Mutating a minibinder against ribosomal protein L22

The binder covers a surface of 60S ribosomal protein L22 made mostly of loops, where aromatic and aliphatic side chains lie among acidic ones. Every structure and binding effect described here comes from computation, and none from measurement.

The target: MAPTTARSAKNRQQKVTKKYIINASQPANDKIFDVSAFEKFLHDRIKVEGRVGNLGESVQISQVGDGKIEVITHIPFSGRYLKYLTKKFLKKQQLRDWLRVVSASKGVYELRFYNIVQDEAEEDDE

The starting binder, a 93-residue minibinder: DDEDYVSTREILIAKVKFADLVKDKVSKKTYDNFHRDIARAAKTRSKKRFDKVMKRMRKAVKGLSKEQKEAFDELADLLNRLLRIKERLMANQ

Modelled complex:
């Protein structure tokens, strides 16, 4: 019973660390994107065991370099979840119409500008 | 090259600069509406939406400091240039 469920699987996952980078260097340098506010947002909104504000040592968030956020996880954690939260922050900061979140490489996301001339916005409620 | 006159980056920089300078002078609702309506005005290139948003924000701030006025004018100039590009394309077709 107990040996089949938690201890083995838990030890293996705790020994496997994933690292994610959200590169907001350009919009941060342009003073469009508040990296510290984003760091706090992630800290407050990432759920661990179904609860927000429960990061402990399972998820570590820090600023690295100029305008990059590093997320180190020791629990099951998907890049898609991080991308979703990043998009949610962009919406909260009124940047969603101007910046997109692009997977630049494995575990690395980048904030890039939309091209207004492409008229993607005409698909709104009009 | 077609975007040399006005780019997404330039408009966004100007918008955020002005918004940050007035964030504590307006309600959260006014702040959020400003951002949303500027994005719509830029995407649709609508002079009506642009004029309405800028008039409303100017009233909400209750007089602009020199720095706020400069940022406001920069944003307005960029959006007006965007509107003139649309007019030229339509007039030349």
């Amino acid at each position: 019973m107990a040996p089949t469920t938690a201890r083995s699987a838990k030890n293996r996952q705790q020994k496997v660390t994933k690292k994610y980078i959200i590169n907001a260097s350009q919009p941060a340098n342009d003073k469009i994107f508040d990296v510290s506010a984003f760091e706090k947002f992630l800290h407050d909104r990432i759920k661990v065991e179904g609860r927000v504000g429960n990061l402990g040592e399972s998820v570590q968030i820090s600023q690295v370099g100029d305008g990059k956020i590093e997320v180190i996880t020791h629990i099951p954690f998907s890049g898609r979840y991080l991308k979703y939260l990043t998009k949610k922050f962009l919406k909260k900061q009124q940047l969603r119409d101007w910046l997109r979140v692009v997977s630049a490489s494995k575990g690395v996301y980048e904030l890039r500008f939309y091209n207004i001339v492409q008229d993607e916005a005409e698909e709104d409620d009009e | 090259d077609d975007e040399d006159y006005v780019s997404t980056r330039e408009i966004l920089i100007a918008k955020v600069k002005f918004a940050d300078l007035v964030k504590d002078k307006v309600s959260k609702k006014t702040y959020d509406n400003f951002h949303r309506d500027i994005a719509r005005a830029a995407k649709t290139r609508s002079k009506k939406r642009f004029d309405k948003v800028m008039k409303r924000m100017r009233k909400a701030v209750k007089g602009l400091s020199k720095e706020q006025k400069e940022a406001f004018d920069e944003l307005a100039d960029l959006l007006n240039r965007l509107l003139r590009i649309k007019e030229r394309l339509m007039a030349n077709q």

At the outset, the binder's first helix lies against the target's D30, I32, L95, W98, F113, Y114 and I116, while its second meets the target's Q94, D97 and W98. Each trial mutates the incumbent, the best design so far, and is compared with it.

1. What does E3→L/K15→F/D32→R do? Predicted binding is weaker. The variant cannot be placed confidently, so its contacts are unknown. In the incumbent, K15 rests on the target's W98, D32 grazes the target's Q94, and E3 has no steady partner. Losing the lysine beside an aromatic ring may matter, but the three mutations cannot be separated.

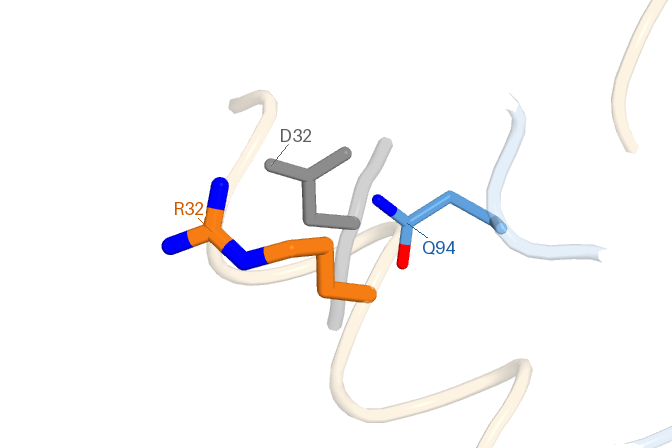
D32→R near the target's Q94, with the old side chain gray, the new one orange and target residues blue. Each close-up shows one of several predicted models, with close polar atoms joined by dashes; the text follows the consensus of the predictions, so the two can differ.

2. How does R9→T/L12→F/K43→R fare? By the model, it is far less likely to bind, and no reliable pose emerges. The binder's R9 forms a salt bridge with the target's D30, which threonine cannot replace. Its L12 nestles among the target's I32, L95, W98 and F113, where a ring may fit poorly. K43→R keeps the charge that pairs with the target's D97.

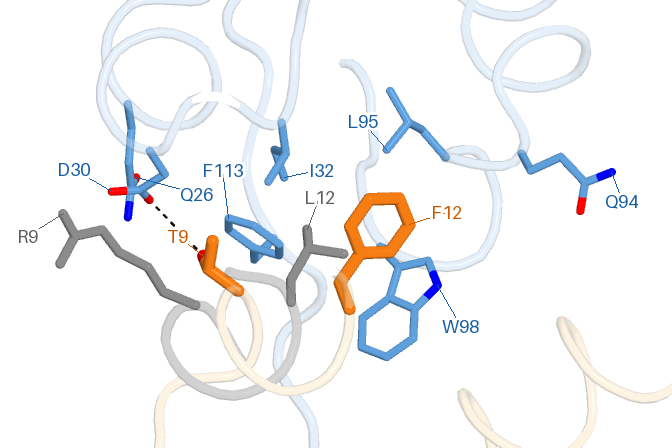
L12→F and R9→T, with the target's D30, I32, L95, W98 and F113.

3. What about E3→G/R9→H/R36→V? The predicted effect is strongly negative, and the pose is uncertain. The binder's R36 only brushes the target's Q94, so suspicion falls on position 9: histidine is shorter than arginine and mostly uncharged, a poor partner for the target's D30.

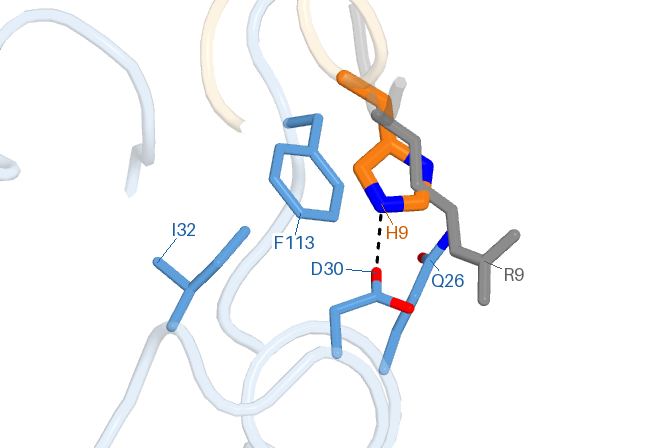
R9→H, with the target's Q26, D30, I32 and F113.

4. What follows from I11→W/A42→E? Predicted binding is much weaker, with no trustworthy placement. The binder's I11 leans on the target's W98, and A42 sits at the edge of the target's W98 and I116. Added bulk or an acid could each disturb this hydrophobic patch.

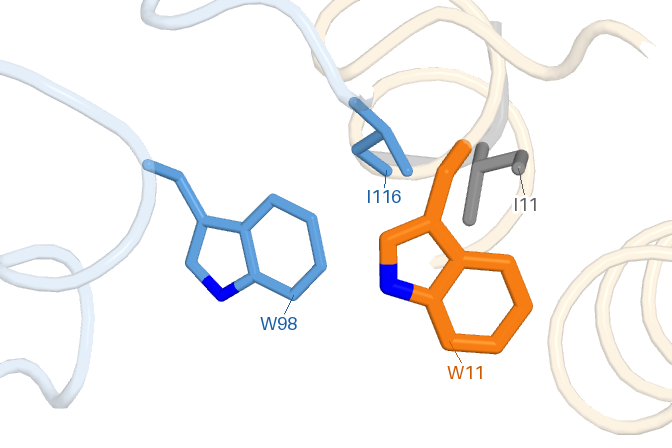
I11→W beside the target's W98 and I116.

5. How does the model judge R9→Y/I38→R? The variant is far less likely to bind, and its pose is unresolved. Tyrosine might preserve R9's contact with the target's F113, but not the salt bridge. Meanwhile, arginine brings a charge to where the binder's I38 touches the target's W98.

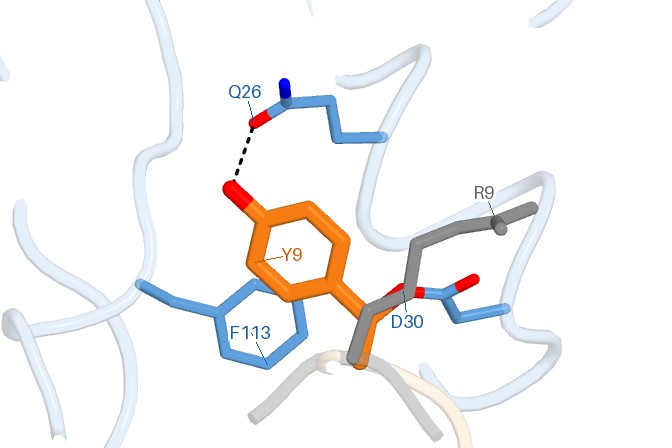
R9→Y, with the target's Q26, D30 and F113.

6. What happens with E3→Y/T8→Y/K15→M? The predicted effect is large and negative, leaving no dependable pose. The binder's T8 tucks against the target's W98, F113, Y114 and I116, hydrogen bonding to the backbone of the last two. Tyrosine's hydroxyl probably lies too far out to do the same, though the other mutations may contribute.

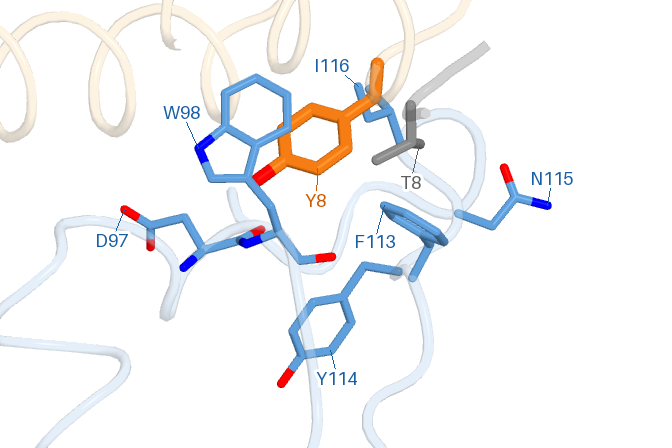
T8→Y laid onto the earlier design's pose, with the target's W98, F113, Y114 and I116.

7. And T8→G/L12→M/D20→M? Predicted binding is far weaker, and the model settles on no clear arrangement. Glycine removes T8's hydroxyl and can destabilize a helix, while methionine trades L12's branched shape for a flexible chain. The binder's D20 has no steady contact to lose.

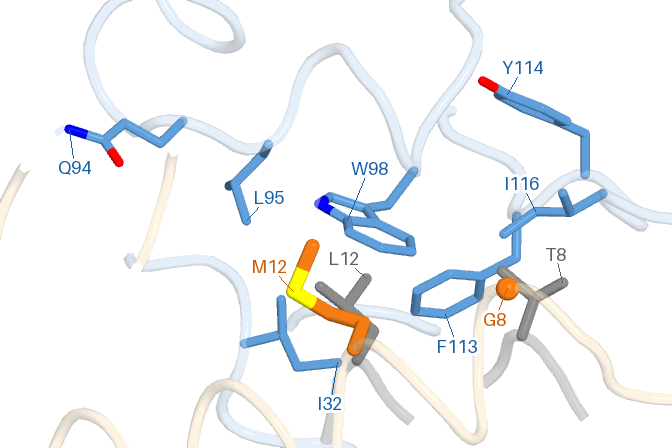
L12→M and T8→G, with the target's I32, L95, W98, F113, Y114 and I116.

8. What does H35→N/R45→K bring? It is far more likely to bind, by the model, and becomes the incumbent. The binder's N35 touches the target's Q94 as histidine did, and the backbone at binder positions 32 and 36 now hydrogen bonds to that glutamine. Where R45 barely reached the target's V117, K45 rests on it and hydrogen bonds to the backbone of the target's I116. The binder's A42 settles onto the target's W98, while its V16 leaves the target's I32. The smaller polar side chains may allow closer seating, but neither is tested alone.

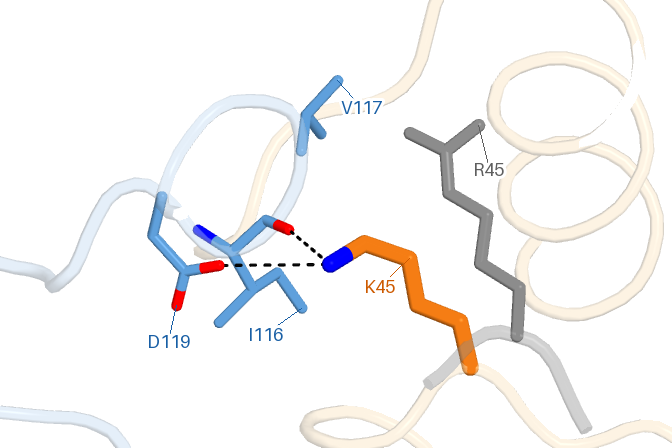
R45→K, with the target's I116, V117 and D119.

9. Where does L12→P/I38→L lead? Predicted binding is much weaker, and no convincing pose remains. Proline likely distorts the first helix just where L12 meets the target's hydrophobic cluster. The binder's I38 now only skims the target's W98, making its conservative mutation the lesser suspect.

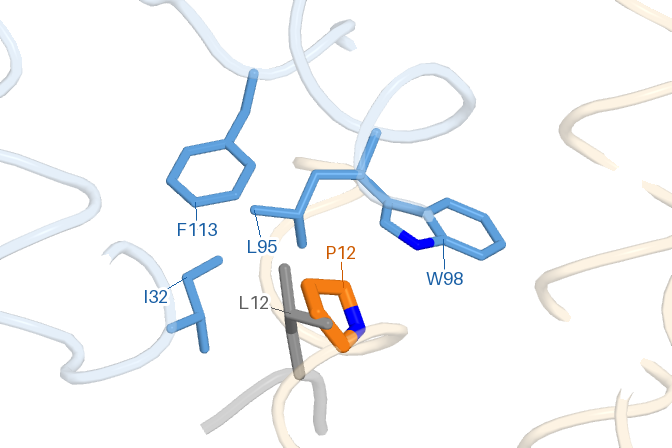
L12→P, with the target's I32, L95, W98 and F113.

10. What comes of R9→I/I85→H? The predicted effect is strongly negative, with the binder's placement in doubt. Isoleucine cannot pair with the target's D30, and histidine makes the binder's contact with the target's V117 more polar. Every replacement of R9 has gone badly, which suggests its charge matters, although each came with other mutations.

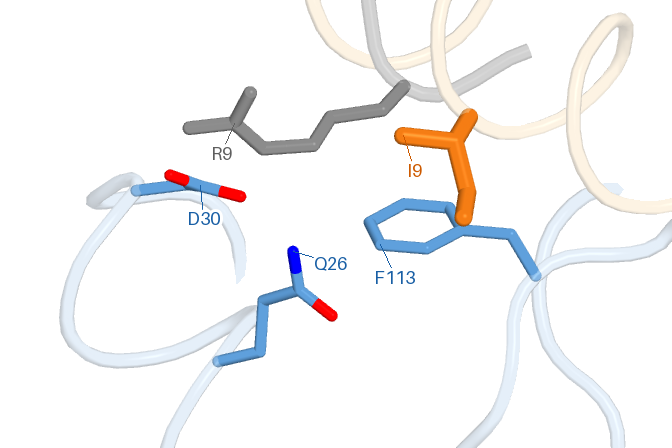
R9→I laid onto the earlier design's pose, with the target's Q26, D30 and F113.

11. How does N35→L/L89→I compare? The model finds it far less likely to bind. The binder's L35 still touches the target's Q94, and I89 grazes the target's V117 as before. However, hydrogen bonds disappear between the binder's D32 backbone and Q94, and between its T8 and the target's I116 backbone, despite some new packing elsewhere. Leucine may be a poor neighbor for glutamine's polar amide.

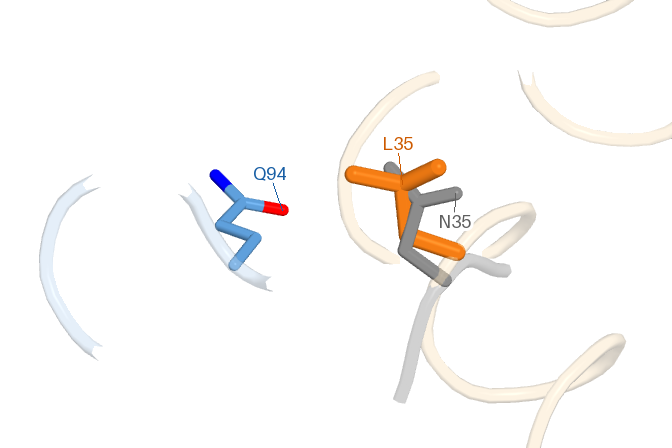
N35→L beside the target's Q94, with the old binder laid onto the new pose.

12. What is the effect of V53→T/D77→K/E87→L? Predicted binding is about the same, and the incumbent stays. None of these positions steadily touches the target, before or after. Elsewhere, the binder's L12 and V16 gain contact with the target's L99 and I32, and its K15 hydrogen bonds to the backbone of the target's Q94. The bonds to Q94 from binder positions 32 and 36 lapse.

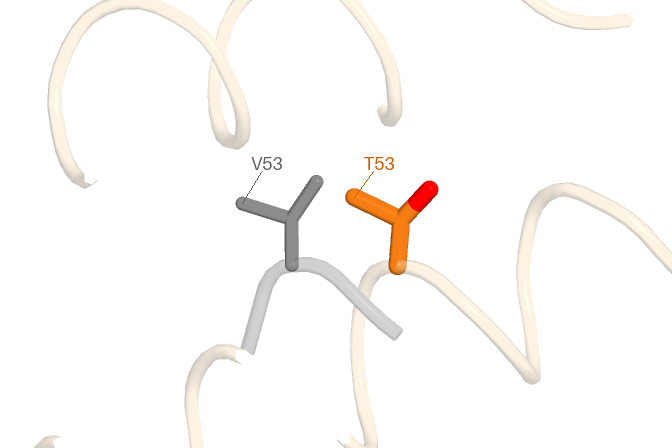
V53→T, with the old binder laid onto the new pose and no target residue close enough to draw.

13. What about I13→L/K45→R? Predicted binding is far weaker. The binder's L13 keeps isoleucine's contact with the target's D30 but loses the target's I32. Its R45 gains a salt bridge to the target's E120 but gives up lysine's bond to the target's I116 backbone, and N35 drifts from the target's Q94. Together with trial 8, this hints that lysine suits position 45 better, though the change in branching at 13 could also be responsible.

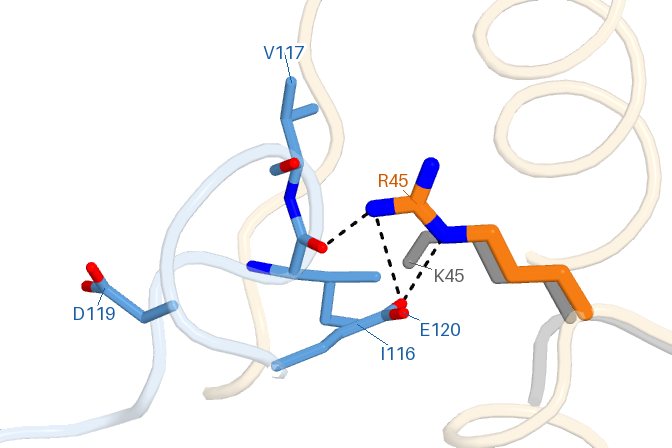
K45→R, with the target's I116, V117, D119 and E120.

14. How does I13→W/D32→E/I38→M turn out? By the model, it is much less likely to bind, and no pose is credible. Tryptophan may crowd the spot where the binder's I13 meets the target's D30 and I32. The other mutations look milder, since the binder's D32 bonds through its backbone and its I38 makes only a glancing contact.

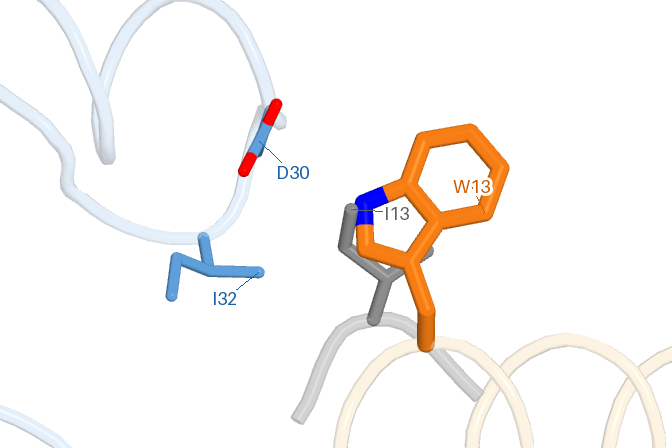
I13→W beside the target's D30 and I32.

15. What does K25→N/L89→E do? The predicted effect is roughly neutral, so the incumbent remains. Binder position 25 stays clear of the target, and E89 loses leucine's faint contact with the target's V117. The bonds from binder positions 32 and 36 to the target's Q94 lapse again, so they seem dispensable. Such tolerance at 89 points toward N35→L as the problem in trial 11.

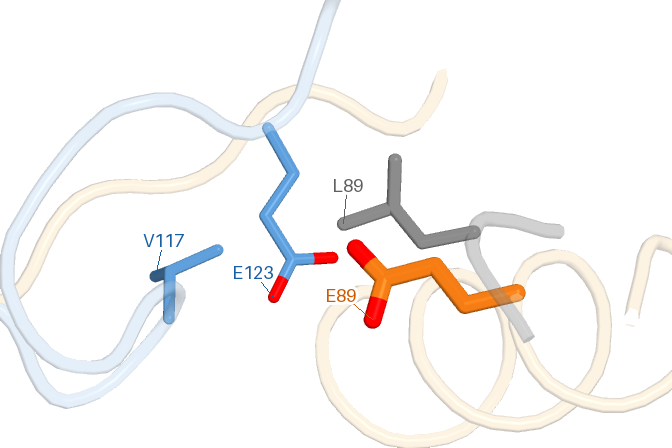
L89→E, with the target's V117 and E123.

16. What happens with E3→D/L83→I/E87→L? Predicted binding is stronger, and this variant becomes the incumbent. None of these positions has a steady target contact, before or after. The shifts elsewhere match those in trial 12, which shares E87→L and made no difference, so the contacts do not explain the gain.

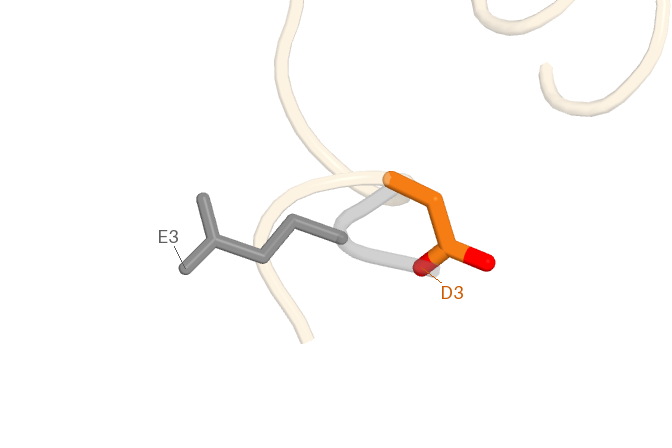
E3→D, with no target residue close enough to draw.

17. How does T8→F/I13→K fare? The predicted effect is strongly negative. The binder's F8 touches only the target's Y114, giving up threonine's backbone hydrogen bonds and its packing on the target's F113 and I116. The binder's L82 and K86 also lose their hold on the target's I116–V117 stretch. Since K13 still reaches the target's D30 and I32, the ring at position 8 is the likelier cause.

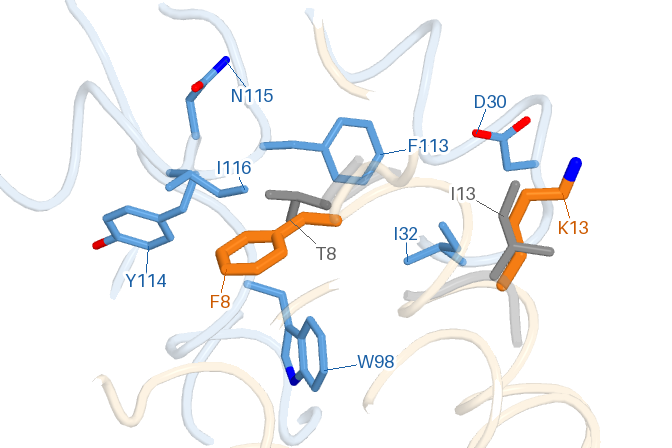
T8→F and I13→K, with the target's D30, I32, W98, F113, Y114 and I116.

The best design is that of trial 16, carrying E3→D/H35→N/R45→K/L83→I/E87→L. Its modelled interface is confident, and it is predicted to be far more likely to bind than the start.

Its sequence: DDDDYVSTREILIAKVKFADLVKDKVSKKTYDNFNRDIARAAKTKSKKRFDKVMKRMRKAVKGLSKEQKEAFDELADLLNRLIRIKLRLMANQ

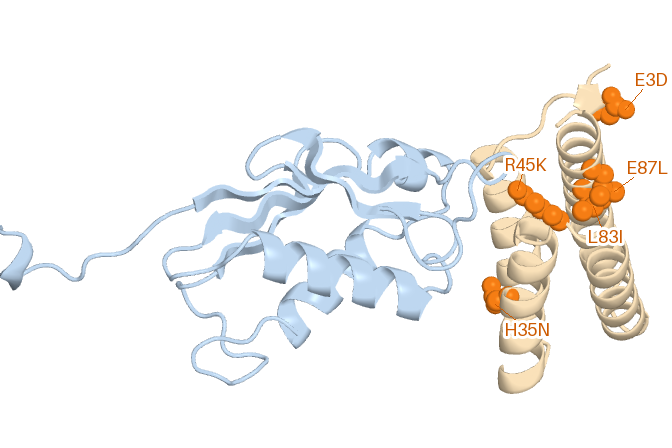
The final complex, with the target pale blue, the binder pale orange and side chains that differ from the start as orange spheres.

What does this target want? Because mutations always came in groups, preferences at single positions are inferences. The predictions favor an aliphatic center on the binder: leucine at 12 against the target's I32, L95, W98, L99 and F113, isoleucine at 13 beside the target's I32, and isoleucines at 11 and 38 with alanines at 39 and 42 around the target's W98.

Around that center, they favor threonine at binder position 8 for the target's Y114 and I116 backbone, and asparagine at 35 beside the target's Q94. Positive charges meet the target's acids, with arginine at 9 for D30, lysine at 43 for D97, and lysine at 45, which pairs with E120 in the final model. The binder's L82 and K86 hold the target's I116 and V117.

The predictions argue against aromatic rings at binder positions 8, 11, 12 and 13, glycine or proline in the first helix, leucine at 35, and any loss of the charge at 9.